# Shaping a minibinder against a GNAT family acetyltransferase

A binder for this site had to meet several kinds of chemistry at once. Oily side chains lay among acids and bases on the target's helices, while nearby strands offered backbone groups for hydrogen bonding. Covering the nonpolar surface risked burying a polar group without a partner. The target was a GNAT family acetyltransferase from Bacillales, and the binder was a 67-residue miniprotein.

Target sequence: MKKVKLVAHKEEFCEEIFRLSSMPAIKDALGLPDGTLDDTIHFSRLVREEEKAGTRIARVILNEHNQLVGLTDLMFIDHAKRSCHIGTWIGQEYWGQGFNEASKVEILKIAFEDLGLSRVFAGARTVNIRSQKAQEKLPFISLHVEGEFPEEHQALENKEKQPCVLHVFRKEDFQAYLASIDIQEE

Starting binder: DDDELSDDELLEVLFALRLINALRAAGYSFDEIFYILRGFFSDRQLRRLFAYYMAFYRSQDADDDDD

Here is the predicted structure of the unmutated complex.
């Protein structure tokens, strides 16, 4: 599996975040407007404030050479339900190198081991085939849980104003996967 | 608008983002939320807040479907 490091946001990362997130492939996928470096600095500070409030984990993804390749976040952390949502983007020049799976593995360790959550939701608009295919390739994901979690599904569709699929990472499935890859990586 | 926000201004933006999220969860459209909030924010501020909202509460991955 690709090696990554997850680090907290710092202002020093904002120039590279801005550069990668300004590329058309990323802007279009996330619905980001044209912006400035100051907008990225404000975004970085806003996610840090939400992290202080305990509702978000916000991480910069670094490769083995300490180059920033993307962002990954846990959002809407709900300790009563023991759940949250995940969102990840990888800079287009780093696509096809396994960073999406690697970063999700590392942030799911935070969700399931450090925060004690039991479920992490992932979603996509039904028209967003790229995002759906990326999620479907993850070996530790449970696909199509809309019927099991109708409130979470409705909230996602309200937010997106479009039909969405809803998937979930379960703690036990993730832990079983980690045990299997420790054997295989030898 | 391009100036660095103070800590108080950042908290106001965060508060506004949480409010927009709550109204969206209740089923209000962005046009309805824009109408509700325009008495408290300029049109430019609201357009920026909606853009921040999409980035701040991203619901989809942006990654390559690599085989």
């Amino acid at each position: 599996m690709k090696k990554v490091k997850l680090v907290a946001h710092k202002e020093e990362f904002c120039e590279e975040i801005f550069r990668l997130s300004s590329m058309p492939a990323i802007k279009d996928a996330l619905g980001l407007p044209d912006g400035t470096l100051d907008d990225t600095i404000h975004f970085s500070r806003l996610v840090r404030e939400e992290e202080k409030a305990g509702t978000r984990i916000a991480r910069v993804i670094l490769n083995e050479h300490n180059q920033l390749v993307g962002l990954t976040d846990l959002m809407f952390i709900d300790h009563a339900k023991r759940s949250c949502h995940i969102g990840t983007w990888i800079g287009q020049e780093y696509w096809g190198q396994g960073f999406n799976e690697a970063s999700k593995v590392e942030i799911l360790k935070i969700a399931f081991e450090d925060l004690g959550l039991s479920r992490v939701f992932a979603g996509a608009r039904t028209v967003n085939i790229r995002s759906q295919k990326a999620q479907e390739k993850l070996p530790f994901i449970s696909l199509h849980v809309e019927g099991e979690f109708p409130e979470e599904h409705q909230a996602l569709e309200n937010k997106e104003k479009q039909p969405c699929v809803l998937h979930v990472f379960r703690k036990e499935d993730f832990q079983a996967y980690l045990a299997s890859i420790d054997i295989q990586e030898e | 608008d391009d100036d660095e926000l103070s800590d108080d201004e950042l908290l106001e933006v965060l508060f506004a983002l949480r409010l927009i999220n709550a109204l969206r969860a209740a089923g209000y459209s962005f046009d309805e939320i824009f109408y509700i909030l325009r008495g408290f924010f300029s049109d430019r501020q609201l357009r920026r807040l909606f853009a921040y909202y999409m980035a701040f509460y991203r619901s989809q991955d942006a990654d390559d479907d690599d085989d």

Nothing was measured: every structure and every effect on binding came from a model. Each round mutated the baseline, meaning the best design up to that point, and was compared with it.

## The rim of the site and the groove beside it

Round 1 made G27->P, which seemed to leave predicted affinity far lower. The binder's G27, in the loop after its first helix, had only grazed the target's N158 and K161, and the variant could not be placed reliably. Proline restricts backbone angles and lacks an amide hydrogen, so it may have disrupted a turn that relied on glycine. The baseline stood.

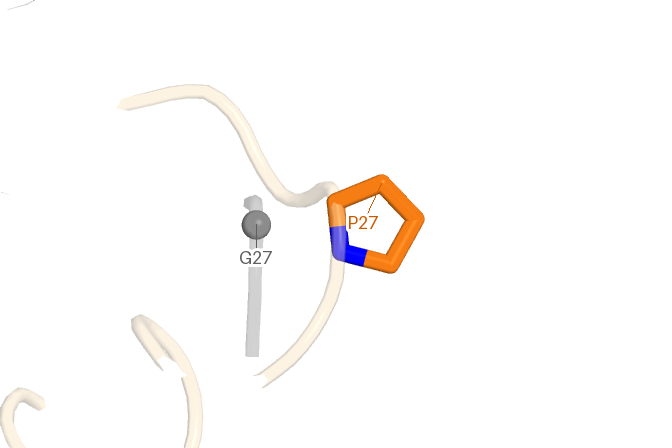
G27->P is laid onto the earlier design's pose, with the old side chain gray and the new one orange; target residues, blue in close-ups, are too distant to appear here. Here and below, any dashes link polar atoms that lie close in one sampled model; the text goes by what most predictions agree on, which may be fewer bonds.

With R18->K in round 2, the target was expected to be held far more weakly. R18, on the binder's first helix, had made only glancing contact with the target's E50, A53 and T55. Lysine preserved the charge, yet no trustworthy complex emerged. The contacts did not explain so large an effect, and arginine stayed.

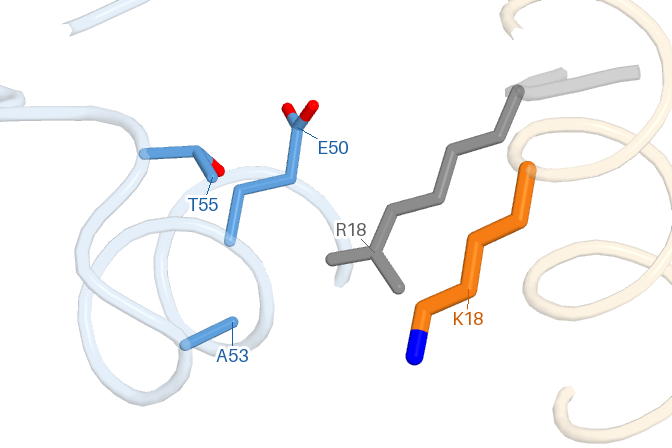
R18->K is shown with the target's E50, A53 and T55.

Round 3 paired L10->Y + R58->H, and modelled binding worsened sharply. The binder's L10 had rested on the target's R45 and L46. R58, in the binder's C-terminal tail, had lain against the strands at D73, G87 and W89, forming a salt bridge with D73 and a hydrogen bond to the G87 backbone, despite the like charge of the target's R56 nearby.

The variant had no dependable pose. Tyrosine may have been too bulky, or the shorter, mostly neutral histidine may have failed to replace arginine. The effects could not be separated, and neither mutation was kept.

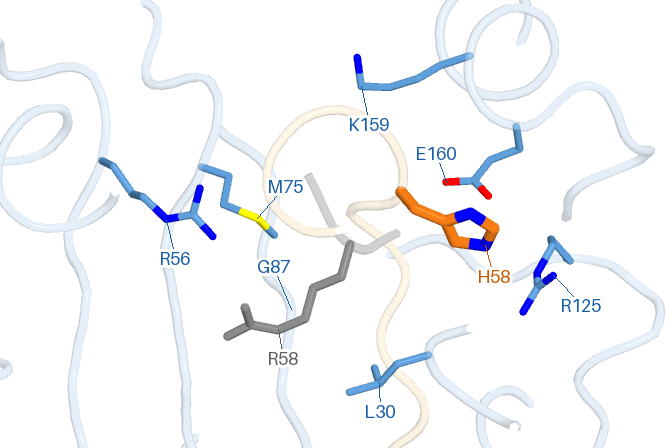
R58->H is shown with the target's L30, R56, M75, G87, R125, K159 and E160.

## The target helix from D38 to A53

In round 4, E4->L appeared to raise predicted affinity. E4, in the binder's N-terminal loop, had formed a salt bridge with the target's R45, whereas leucine lay against D38, I41 and H42. Exposed salt bridges often contribute little because water competes for both charges, so covering I41 and H42 was plausibly the better trade. Removing an acid near D38 may also have helped.

Distant contacts shifted too: the binder's Y52 gained packing on the target's H42, while its Y53 and Y57 lost contact with K159. This variant became the baseline.

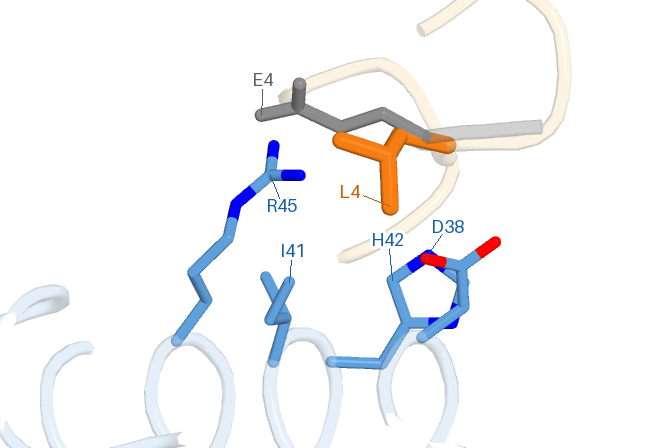
E4->L is shown with the target's D38, I41, H42 and R45.

Under L14->Y + R24->Q in round 5, the predicted hold on the target was far weaker. Both positions were on the binder's first helix. L14 had leaned on the target's E49, while R24 had lain along K159 and hydrogen-bonded to its backbone. The model could not settle on a binding arrangement. Glutamine's shorter reach and lack of charge offered one possible cause, but tyrosine could not be cleared, and both were discarded.

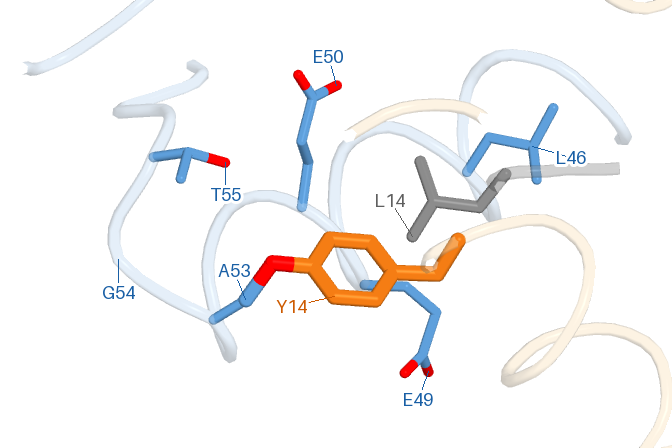
L14->Y is shown with the target's L46, E49, E50, A53, G54 and T55.

Round 6 tested L14->W alone, and computed binding held about level. Where leucine had touched only the target's E49, tryptophan spread across L46, E49, E50 and A53 and hydrogen-bonded to E50. Covering those acids may have cost as much in lost hydration as the added packing returned. Room for so large a ring also cast doubt on bulk at position 14 as the cause of the previous result. Leucine stayed.

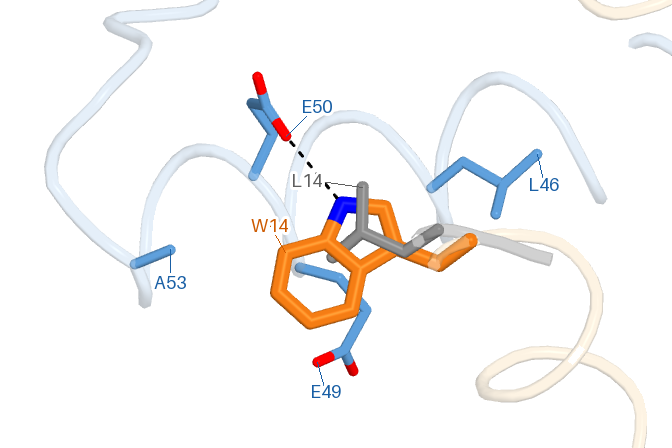
L14->W is shown with the target's L46, E49, E50 and A53.

Round 7 brought L10->I, which seemed to leave modelled affinity higher. Before and after, this residue of the binder's first helix sat against the target's H42, R45 and L46. Elsewhere, the binder's L17 gained contact with L46, and its A25 lost contact with K159. Isoleucine branches closer to the backbone than leucine and may have seated the helix more snugly, though its unchanged partners left the reason uncertain. It joined the baseline.

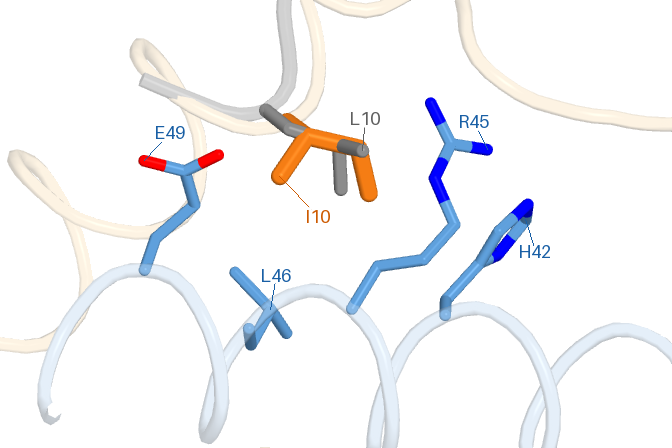
L10->I is shown with the target's H42, R45, L46 and E49.

## Along the binder's helices

With L11->R + A25->I in round 8, the target was predicted to be held more tightly. Near the start of the binder's first helix, L11 had rested against the target's E49, and arginine turned that contact into a salt bridge. At the far end, A25 had scarcely reached the target's N158, whereas I25 packed on A155 and hydrogen-bonded to N158 through its backbone.

Both changes made chemical sense, one matching a charge and the other covering a small nonpolar side chain. Neither was tested alone, so the credit belonged to the pair, and both entered the baseline.

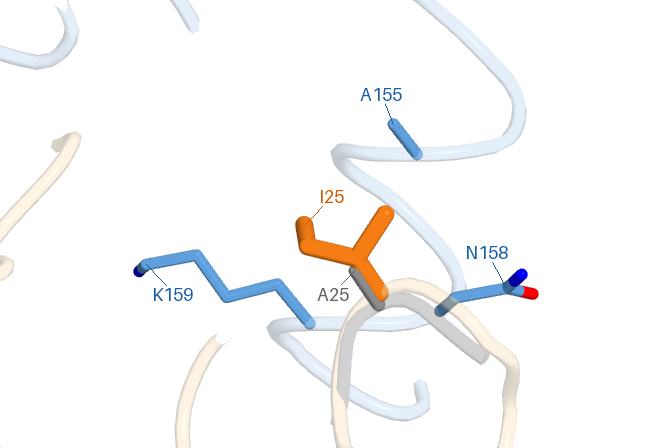
A25->I is shown with the target's A155, N158 and K159.

Round 9 combined I25->S + A55->M, and predicted binding worsened. Serine kept the backbone hydrogen bond to the target's N158 but gave up the packing on A155. On the binder's third helix, A55 had touched only the target's F43, while methionine also reached L32 and D39. The binder's Y53 and Y57 lost contacts with K159 that the baseline had regained. Either the uncovering of A155 or crowding by methionine could have been responsible, and the pair was dropped.

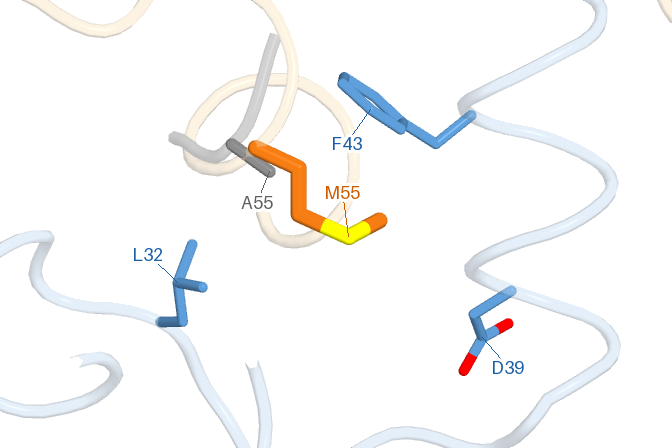
A55->M is shown with the target's L32, D39 and F43.

In round 10, V13->T appeared to leave computed affinity about where it had been. Both side chains, on the binder's first helix, packed against the target's L46. Threonine has nearly valine's shape, with a hydroxyl replacing a methyl, which suggested that this contact could tolerate some polarity. Valine was retained.

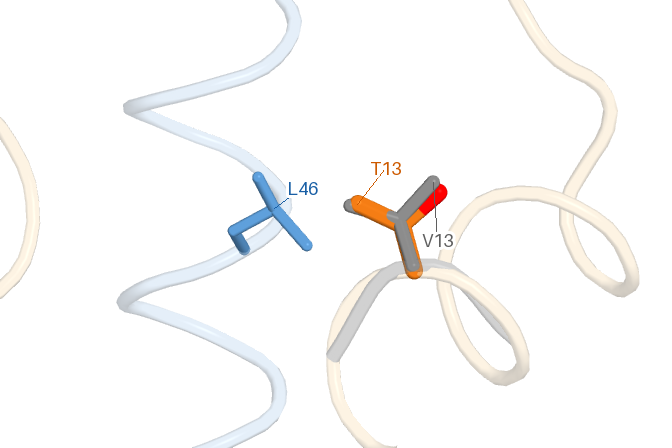
V13->T is shown with the target's L46.

## The binder's tail against the target's strands

Given D61->Y in round 11, the target was expected to be held more weakly. The binder's D61 had hydrogen-bonded to the backbone of the target's T88, formed a salt bridge with K104, and bonded to S131 through its own backbone. Tyrosine kept only the S131 link and lay against L30 and W89 instead. Its neighbor Q60 also lost contact with the target's A124 and R125. The new packing apparently could not repay the lost polar interactions, so aspartate stayed.

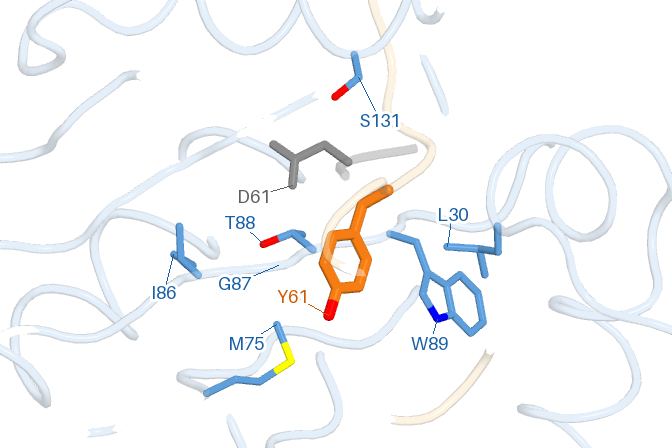
D61->Y is shown with the target's L30, M75, I86, G87, T88, W89 and S131.

Round 12 concerned D63->N, and modelled binding was essentially unchanged. Asparagine preserved this tail residue's packing on the target's I90 and N100 and added a hydrogen bond to N100. Nearby, the binder's D61 lost its bond to S131. The charge at position 63 therefore seemed dispensable, but the new bond brought no net benefit, and the baseline stood.

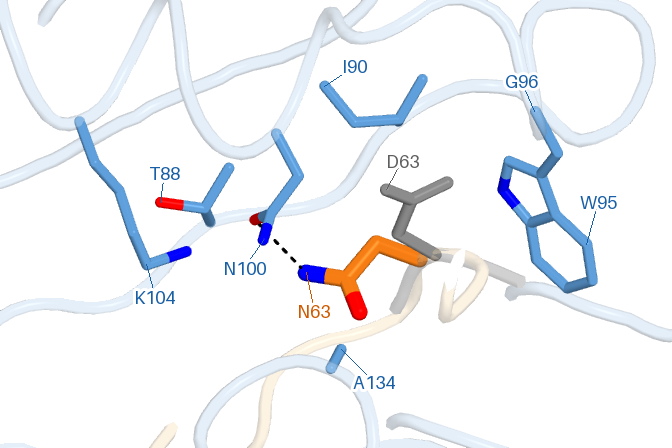
D63->N is shown with the target's T88, I90, W95, G96, N100, K104 and A134.

## Around the target's K159

Round 13 introduced Y53->L, which seemed to lower predicted affinity greatly. Y53, on the binder's third helix, had lain against the target's K159, and the leucine variant yielded no credible pose. An aromatic face suits both the carbon chain and the charge of lysine. However, that contact had vanished in round 4 while the design improved, so the ring may also have supported the binder's own fold. Tyrosine remained.

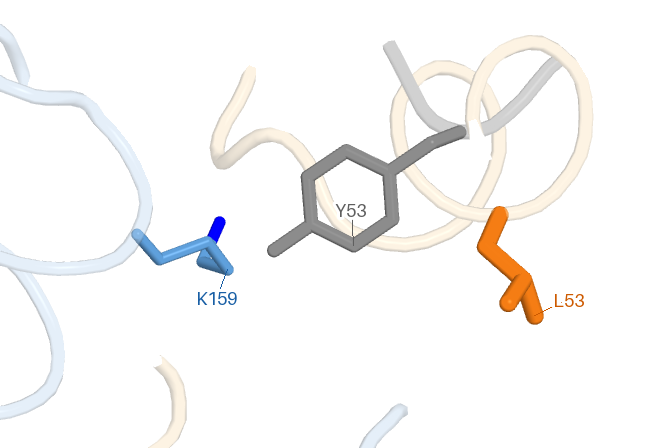
Y53->L is shown with the target's K159.

With R24->Y in round 14, the computed grip on the target was weaker. The binder's R24 had packed on the target's K159 and K161 and hydrogen-bonded to the K159 backbone. Tyrosine packed on N158 and K159 and made a backbone hydrogen bond to N158, but arginine's bond was gone, as was one from the binder's G27 to K161. A long, flexible hydrogen-bond donor seemed to suit this spot better, a reading also compatible with round 5. Arginine stayed.

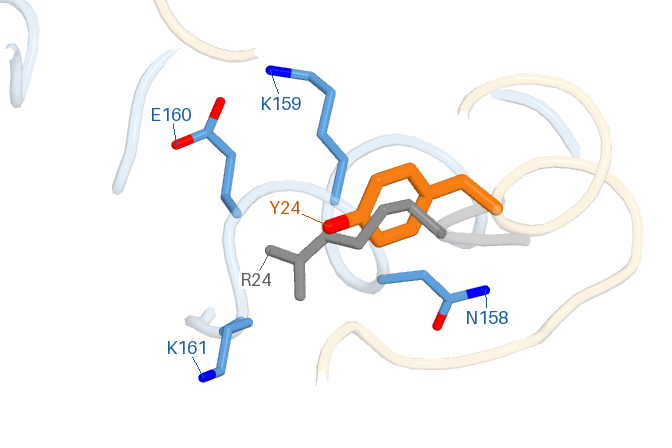
R24->Y is shown with the target's N158, K159, E160 and K161.

## Between the target's T88 and K104

Round 15 examined D61->E, and predicted binding held roughly steady. The longer acid preserved the hydrogen bond to the target's T88 backbone and the salt bridge with K104. It added packing on G87 and T88 and lost the bond to S131. The site apparently had room for an extra methylene without rewarding it, and the mutation was not kept.

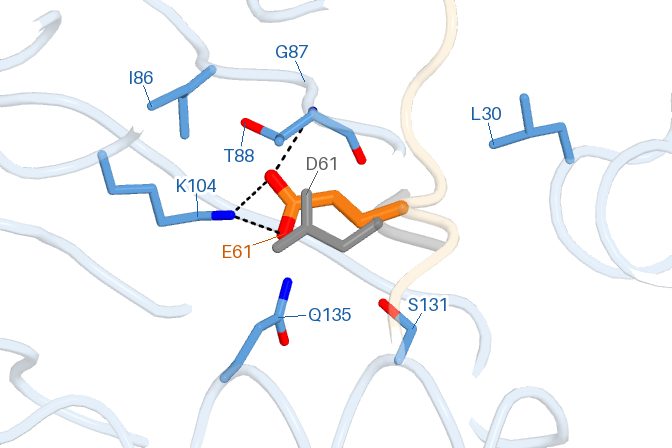
D61->E is shown with the target's L30, I86, G87, T88, K104, S131 and Q135.

In round 16, D61->H appeared to leave modelled affinity much the same. Histidine hydrogen-bonded to the backbone of the target's I86 and T88, packed on I86 and G87, and replaced the salt bridge to K104 with a hydrogen bond. The S131 bond disappeared, and the binder's D63 picked up a salt bridge with K104.

Aspartate, glutamate and histidine all engaged T88 and K104, whereas tyrosine engaged neither. Those polar links thus seemed more important than a negative charge at position 61 itself. The baseline was unchanged.

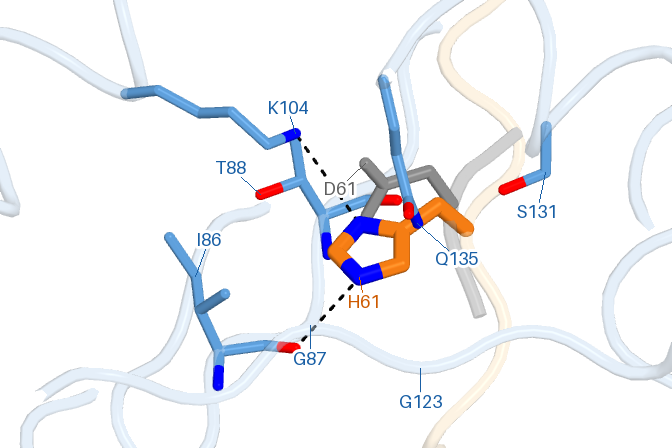
D61->H is shown with the target's I86, G87, T88, K104, G123, S131 and Q135.

## The whole interface

The best design was the one from round 8, carrying E4->L + L10->I + L11->R + A25->I. Its predicted binding was far better than that of the starting design, and its interface was modelled with confidence.

Final binder: DDDLLSDDEIREVLFALRLINALRIAGYSFDEIFYILRGFFSDRQLRRLFAYYMAFYRSQDADDDDD

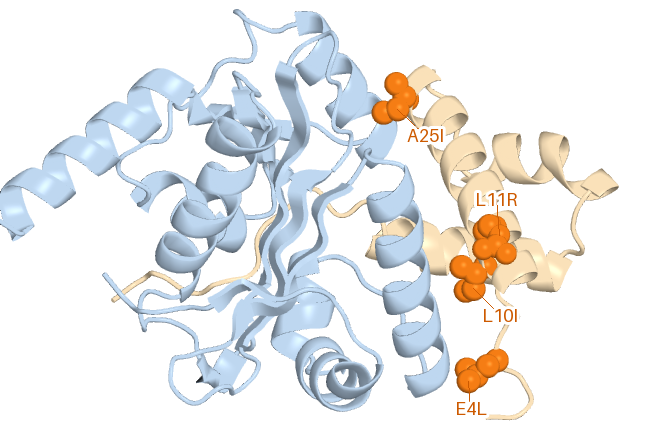
The whole final complex is shown with the target pale blue, the binder pale orange and the side chains that differ from the start as orange spheres.

Along the target's helix from D38 to A53, the predictions favored aliphatic side chains: leucine at binder position 4 against I41 and H42, and isoleucine at position 10 against H42, R45 and L46. They also favored, as a pair, arginine at 11 facing E49 and isoleucine at 25 covering A155. Near the target's K159 they preferred the existing R24 and Y53, and at position 61 they called for a polar side chain able to reach both the T88 backbone and K104.

The binder's F56, set against the target's F43, L46 and V47, and its Q60 and A62, hydrogen-bonded to the strands, also carried the modelled interface, though none was varied. Its R58, paired with the target's D73, was never changed alone.

The predictions argued against proline at binder position 27, lysine at 18, leucine at 53 and tyrosine at 24 or 61. They also disfavored L10->Y + R58->H, L14->Y + R24->Q and I25->S + A55->M as combinations. Positions 13, 14 and 63 each tolerated a substitution, but added contacts alone were no guarantee of tighter predicted binding.